User: The target is a DUF4287 domain-containing protein from an Acidobacteriota bacterium: MPESKDLERLVRARMTKTGESYTAARAQLLDKHSRETVPSTPKARYAQVAGMSDAAVQNKTGRTWVQWVGVLDAGEAHAMSHRDIARYVHEQHQVSLWWAQTVTIGYERIRGLREKGQRRGGGYDVNKSRTVPVPLHRLYQAFSTARVRRRWLPDPELTVRTSTRDKSIRFRTTGGDGVEVYFQAKGEQKSQVQVQHRQLATPADAETVRAYWTEALARLTVLLSP

The starting design is an 83-residue minibinder: NFFENLERKLDEYAREYLFVSLRELVEMLKEARKDSGLTEEEVEEELARFLLILVDLMGFEGDEETYREIRRRARKIVKRRLR

Folding the sequences together gives this model.
């Protein structure tokens, strides 16, 4: 861990670079420090991680992903905000504003500068969706009726805060987390649920909760399936 | 409902983390189209691809039907805004 003065400086620099709150920037730096030895994205996976082929990015911007990463690393883009990276790409490399956004977010993903589920105000969200071969109301009741809910989701206990029939439920966990659930018909005998578990403190917490909901929704599917 | 709020959620994410609104992103794509020769379908696919990346960064995971729905809705947003 860096010394306190060094950490404060790095947090403020990251706030300027990313637009994150103090709390979010600090959490990121502490998490990154603990993962210092994790291997970087292999060059062979750049296009997959960025979400666009080398042929496409080269056709639109004049450079492959390996080339963009090299240019941006040399320009120390890891120390720049998203806005500043995009401006640099646009102005210094004569790429349209749209393709500059695309290059920037691809670079950030390749270099791990943007974490999945991270909120600007701090914390992490998990969002899970599952389609189930049952009518909408039956899926809704599996969440809204405590007796039914306990059969597939016994822990943690959820308290209903608000509920709109066949559309949404807002829960609170005993630990104070917010859980928002949304429902949509996909047909007469087919419906979909989406769970958002909000304001988790760390990436490790988010991964634990993500696995939890994956397993819980699998149990729900078994419970409700004919 | 995630789908009922998808455009708002994408706009909030873009403003908060990319420092541009969804409207500004769409305008940037419109400008890029002028210079690049992209067809209407290619523009729709490009925006949908970008928005799916944002959905992933927001921490969302879903089944294939969910992503198909998100892609479909993103294309509708683009068609409306490109008229």
């Amino acid at each position: 861990m860096p010394e306190s003065k060094d950490l404060e400086r790095l947090v403020r620099a990251r706030m300027t670079k990313t637009g994150e709150s103090y709390t979010a920037a600090r959490a990121q730096l502490l998490d990154k420090h603990s993962r210092e030895t994790v291997p970087s994205t292999p060059k062979a996976r750049y296009a997959q991680v960025a979400g666009m082929s080398d042929a496409a990015v080269q056709n639109k911007t004049g450079r492959t992903w390996v080339q963009w990463v090299g240019v941006l690393d040399a320009g120390e883009a890891h120390a720049m905000s998203h806005r500043d990276i995009a401006r640099y790409v646009h102005e210094q490399h004569q790429v349209s504003l749209w393709w500059a956004q695309t290059v920037t977010i691809g670079y950030e993903r390749i270099r791990g500068l943007r974490e999945k589920g991270q909120r600007r105000g701090g914390g992490y969200d998990v969002n899970k969706s599952r389609t189930v071969p049952v009518p909408l109301h039956r899926l809704y009741q599996a969440f809204s009726t405590a007796r039914v809910r306990r059969r597939w989701l016994p822990d943690p206990e959820l308290t209903v805060r608000t509920s709109t029939r066949d559309k949404s439920i807002r829960f609170r966990t005993t630990g104070g987390d917010g859980v928002e659930v949304y429902f949509q018909a996909k047909g007469e005998q087919k419906s979909q649920v989406q769970v958002q578990h909000r304001q988790l403190a760390t990436p490790a917490d988010a991964e634990t909760v993500r696995a939890y909901w994956t397993e819980a929704l699998a149990r729900l599917t078994v419970l409700l399936s004919p | 409902n995630f789908f009922e709020n998808l455009e708002r959620k994408l706009d909030e994410y873009a403003r908060e983390y990319l420092f541009v609104s969804l409207r500004e992103l769409v305008e940037m794509l419109k400008e890029a189209r002028k210079d690049s020769g992209l067809t209407e379908e290619e523009v729709e696919e490009e925006l949908a691809r970008f928005l799916l990346i944002l959905v992933d960064l927001m921490g969302f995971e879903g089944d294939e039907e969910t992503y198909r729905e998100i892609r479909r809705r993103a294309r509708k947003i683009v068609k409306r805004r490109l008229r």

Where do they meet?

Model: The structures are modelled, so every binding effect here is a prediction rather than a measurement. The binder's second and third helices gather around target Trp98, and its short strand pairs with the target strand at Asn127 and Ser129. Its first helix meets the target loop spanning Arg114 to Arg120.

User: What would you expect the binder replacements Lys9Glu and Arg73Lys to do to binding?

Model: Probably strengthen it, so both are carried forward. Position 9, in the first helix, has no steady target contact in either form, while position 73, in the fourth, loses a faint touch with target Gln184. These contacts don't explain the gain.

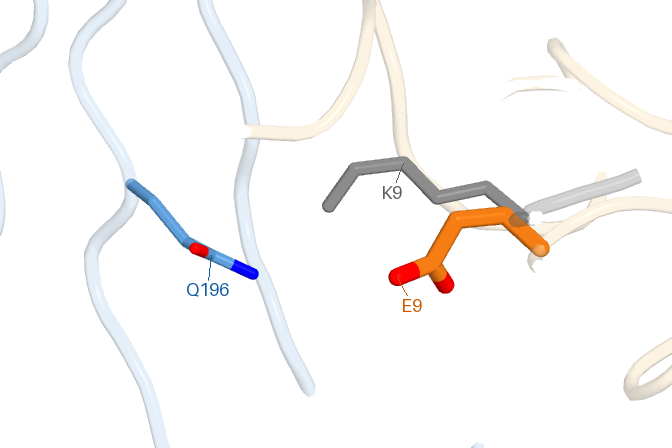
Lys9Glu is shown near target Gln196, with the old side chain gray, the new one orange and the target blue. In every panel, a dashed line is a polar contact in that particular model; a bond that most other predictions lack is treated as absent in the text.

User: If I introduce Glu61Asp, what happens?

Model: Predicted binding stays about the same, so Glu61 remains. The shorter strand residue keeps its backbone hydrogen bonds and its salt bridge to target Lys128. It loses the bridge to target Arg210, which appears dispensable.

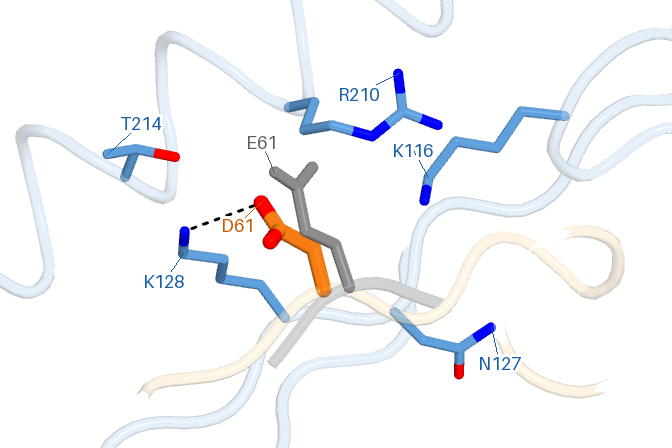
Glu61Asp is shown with target Asn127, Lys128 and Arg210.

User: Where does the Thr66Ser variant land relative to the best design so far?

Model: Above it in the predictions, so Ser66 is kept. This fourth-helix residue still hydrogen-bonds to target Ser129 and Gln192 but no longer packs against the former. The hydroxyl seems to be what counts, and shedding the methyl may ease the fit.

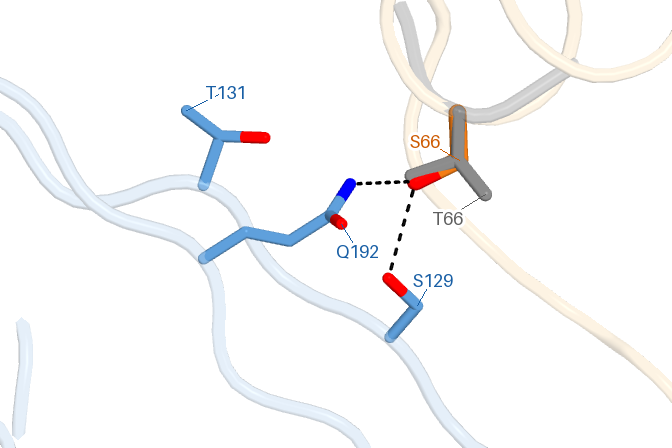
Thr66Ser is shown with target Ser129, Thr131 and Gln192.

User: Should Glu61Arg go into affinity maturation?

Model: No; it is predicted to undermine binding severely. Glu61 forms salt bridges with target Lys128 and Arg210, which would plausibly repel arginine. The variant cannot be placed reliably, so its contacts are unknown.

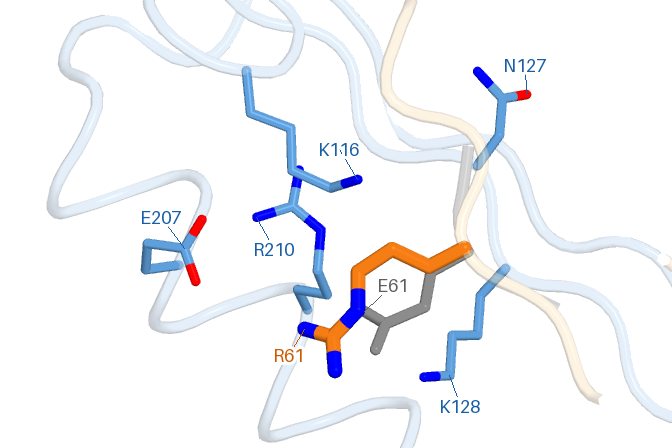
Glu61Arg is overlaid on the earlier design's pose, near target Lys128 and Arg210.

User: How would you rate Phe2Trp?

Model: Neutral, most likely, so Phe2 stays. Its backbone hydrogen bond from the first helix to target Gln194 gives way to glancing contacts with target Asn127 and Gln196. The larger ring seems to find little to grip.

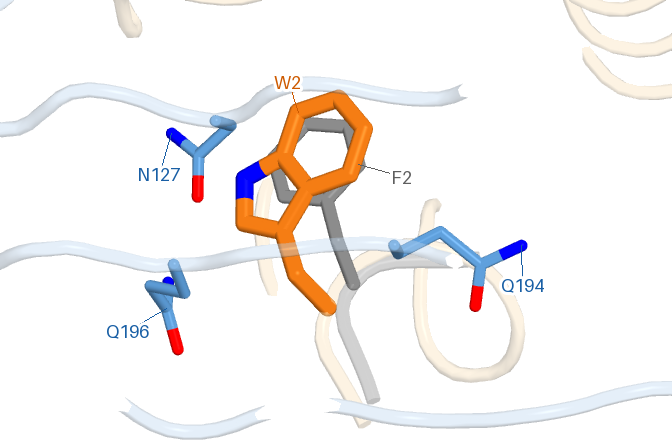
Phe2Trp is shown with target Asn127, Gln194 and Gln196.

User: What should Phe3Glu, Leu18Phe and Asp63Leu together do to binding?

Model: They are expected to weaken it greatly and are dropped. Glu3 loses the ring's packing against target Ser129 and Gln192, and Leu63, in a loop, loses the hydrogen bonds to target Thr131. Position 18 still meets target His82 and Ile105. Either loss could matter, but neither is isolated.

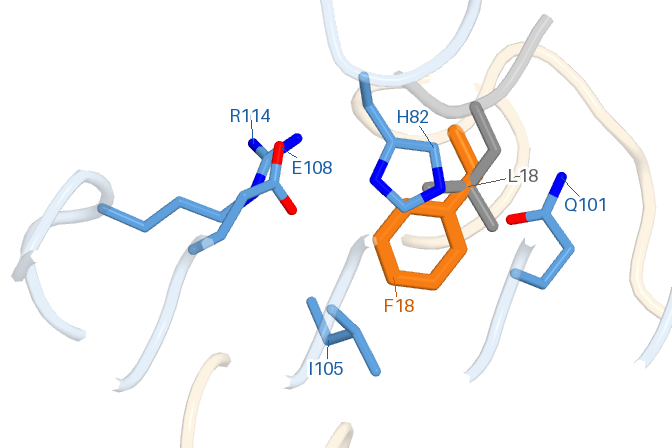
Leu18Phe is shown with target His82 and Ile105.

User: What happens with Tyr13Asp and Glu46Arg?

Model: Predicted binding falls sharply, so neither is kept. Tyr13 grazes the target loop, while third-helix Glu46 hydrogen-bonds to target Trp98 and rests against Trp99. No dependable arrangement emerges for the variant, leaving the cause unresolved.

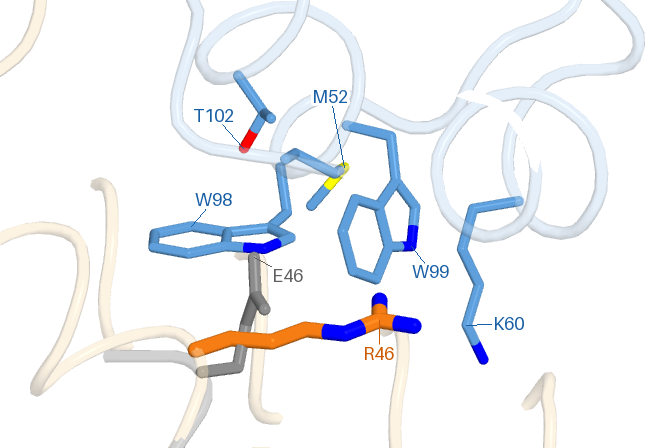
Glu46Arg is overlaid on the earlier design's pose, near target Lys60, Trp98 and Trp99.

User: Where does Tyr17Phe with Ala32Lys land?

Model: Far below the best design so far, by prediction. Phe17 lies against target Arg114 but loses tyrosine's hydrogen bonds to that loop. Second-helix position 32 shifts from target Trp98 to Trp99. The missing hydroxyl or the bulkier, charged lysine could be responsible.

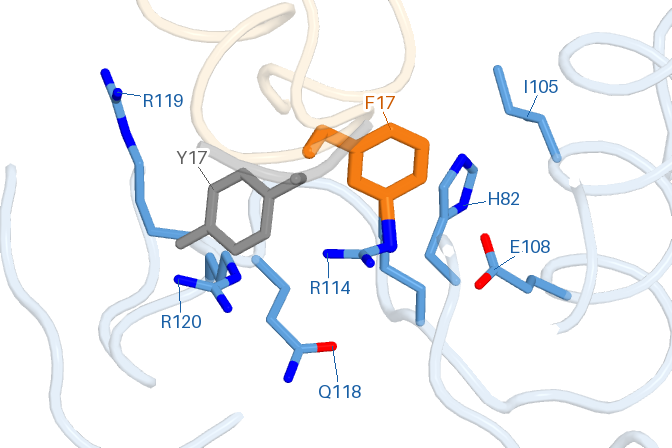
Tyr17Phe is shown with target Arg114, Gln118, Arg119 and Arg120.

User: Should Glu16Trp and Leu29Trp go forward?

Model: No; modelled binding is much weaker. Trp16 trades a backbone hydrogen bond to target Arg120 for packing along that loop, and neighbouring binder Tyr17 loses hydrogen bonds there. Position 29 still touches target Trp98. Added bulk may be a poor substitute for polar contacts.

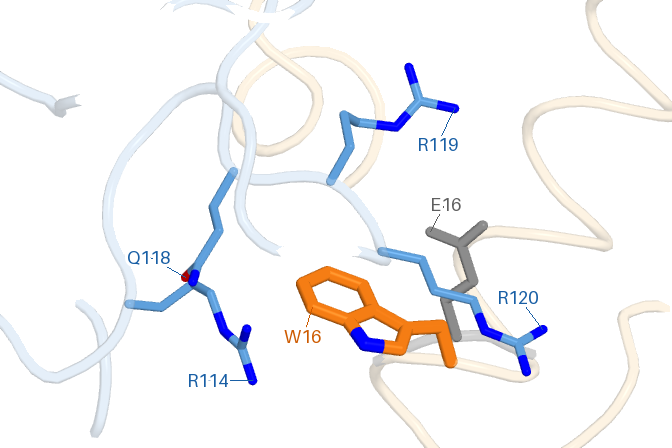
Glu16Trp is shown with target Arg114, Gln118, Arg119 and Arg120.

User: Rate Ala48Glu, Phe50Lys and Glu61Asp together.

Model: Beneficial, most likely, and all three are carried forward. In the third helix, Phe50 packs against target Trp98, Gln101 and Ile105. Lys50 still lies against that tryptophan and adds hydrogen bonds to its backbone and to target Thr102, which suits a carbon chain with a polar tip. Glu48 has no steady contact, Asp61 keeps the bridge to target Lys128, and binder Glu16 gains one to target Arg114. Lys50 is a plausible contributor, though not isolated.

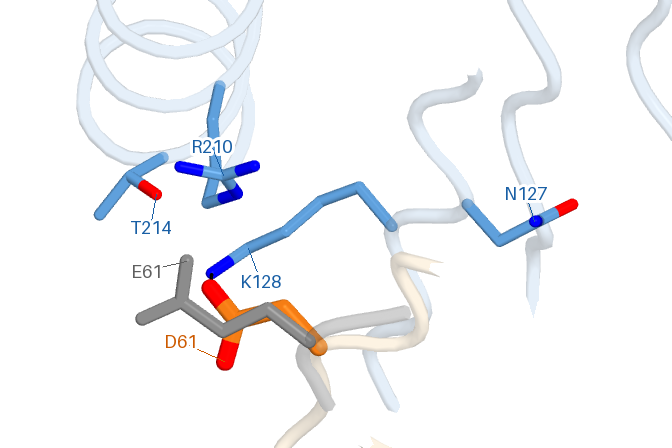
Glu61Asp is shown with target Asn127, Lys128, Arg210 and Thr214.

User: What would you expect from Leu29Pro, Leu38Phe and Arg49Glu?

Model: Much weaker predicted binding, so they are dropped. Pro29 still meets target Trp98 but may distort the second helix. Loop residue 38 packs more firmly against target Trp99, while position 49 loses its contact with target Met52. Their effects can't be separated.

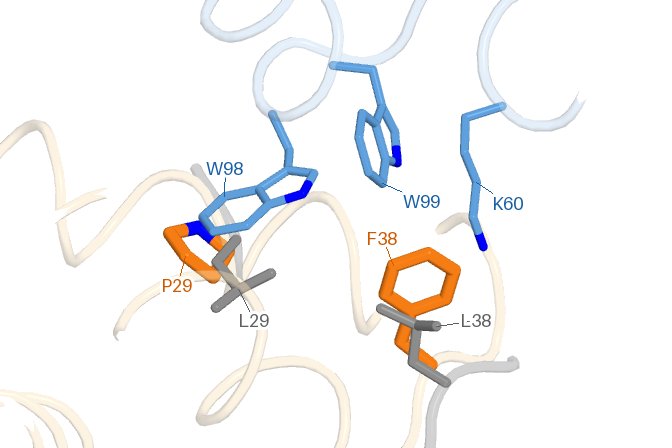
Leu38Phe and Leu29Pro are shown with target Lys60, Trp98 and Trp99.

User: Suppose I introduce Glu9Ile, Phe19Gly and Lys50Phe. What happens?

Model: Computed binding decreases, so none is kept. Position 9 loses a slight touch with target Arg198, loop residue 19 loses its packing against target Arg83, and Phe50 exchanges lysine's hydrogen bonds for broader packing. Any of these could contribute.

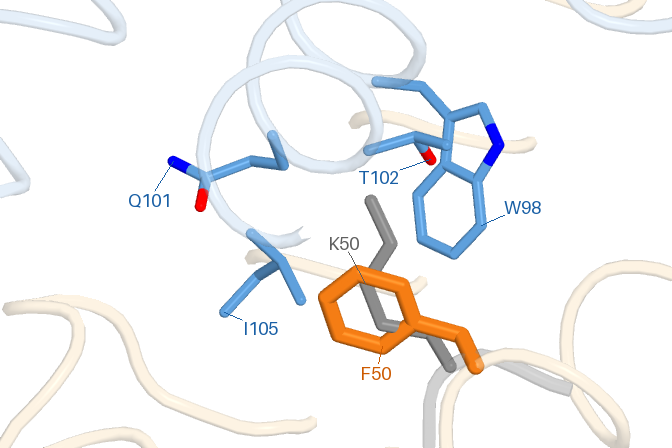
Lys50Phe is shown with target Trp98, Gln101, Thr102 and Ile105.

User: Where does the variant with Phe2Met, Leu29Met and Glu65Asn land?

Model: It is predicted to fall below the best design so far. Both methionines preserve the earlier contacts. Asn65, in the fourth helix, stays against target Thr131 but loses the salt bridge to target Lys190, suggesting that the charge helps.

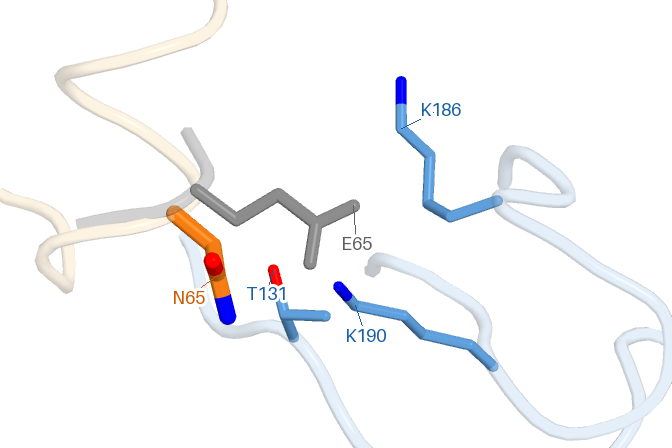
Glu65Asn is shown with target Thr131, Lys186 and Lys190.

User: Do Phe3Ile, Leu18His and Glu65Trp belong in affinity maturation?

Model: No; they are expected to weaken binding. His18 adds hydrogen bonds to target His82 and Gln101, but the smaller Ile3 no longer reaches target Ser129 or Gln192. Trp65 packs against target Lys190 without a salt bridge. The losses may outweigh the gains.

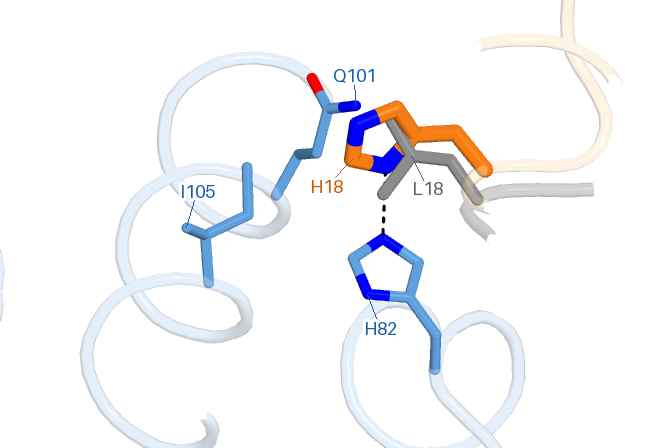
Leu18His is shown with target His82, Gln101 and Ile105.

User: How do you rate Asp35Glu with Lys50Phe?

Model: Harmful, most likely, so both are set aside. Second-helix position 35 gains only a light touch with target Ser96. Phe50 again forfeits the hydrogen bonds to target Trp98 and Thr102, and binder Glu16 loses its bridge to target Arg114. This supports lysine at 50, though Glu35 could share the blame.

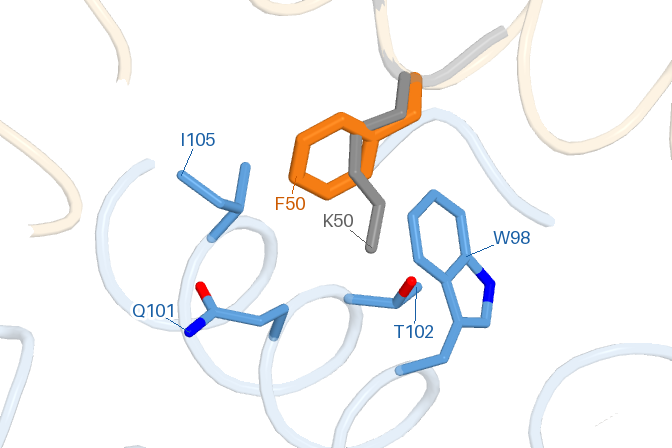
Lys50Phe is shown beside target Trp98 and Thr102.

User: What would Asp63Glu do to binding, if anything?

Model: It is predicted to weaken it greatly, so Asp63 stays. Glutamate keeps the contacts with target Arg130 and Thr131 but loses the backbone hydrogen bond to target Ser129. Since the charge is unchanged, the extra length probably disturbs the loop's fit against the target strand.

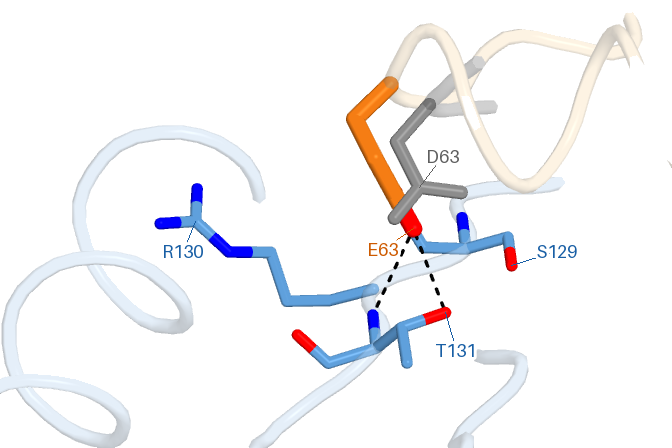
Asp63Glu is shown with target Ser129, Arg130 and Thr131.

User: Which design is best overall?

Model: The one carrying Lys9Glu, Ala48Glu, Phe50Lys, Glu61Asp, Thr66Ser and Arg73Lys. Its interface is confidently modelled, and it is predicted to bind far better than the start: NFFENLERELDEYAREYLFVSLRELVEMLKEARKDSGLTEEEVEEELERKLLILVDLMGFDGDEESYREIRRKARKIVKRRLR

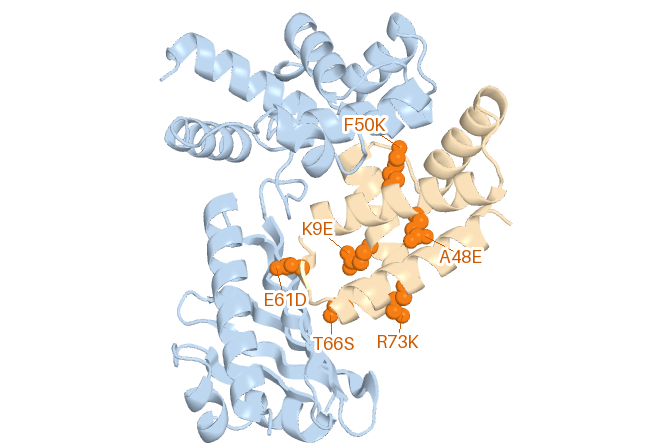
The final complex shows the target in pale blue and the binder in pale orange, with changed side chains as orange spheres.

User: What does this target want from a binder?

Model: The predictions favor backbone pairing with the target strand, supported by closely fitting polar side chains. That means either acid at binder position 61 for target Lys128, aspartate at 63 for target Thr131, and serine at 66 for target Ser129 and Gln192.

Combined replacements give more tentative support to Glu65 facing target Lys190, Phe3 against the target's strands, and Glu16 and Tyr17 beside its arginine-rich loop. Around target Trp98, they favor nonpolar Leu29 and Ala32, along with Glu46 and a Lys50 that both packs and hydrogen-bonds.

The clearest things to avoid are a positive charge at 61 and a longer side chain at 63. Proline in the second helix and added bulk around target Trp98 also look risky.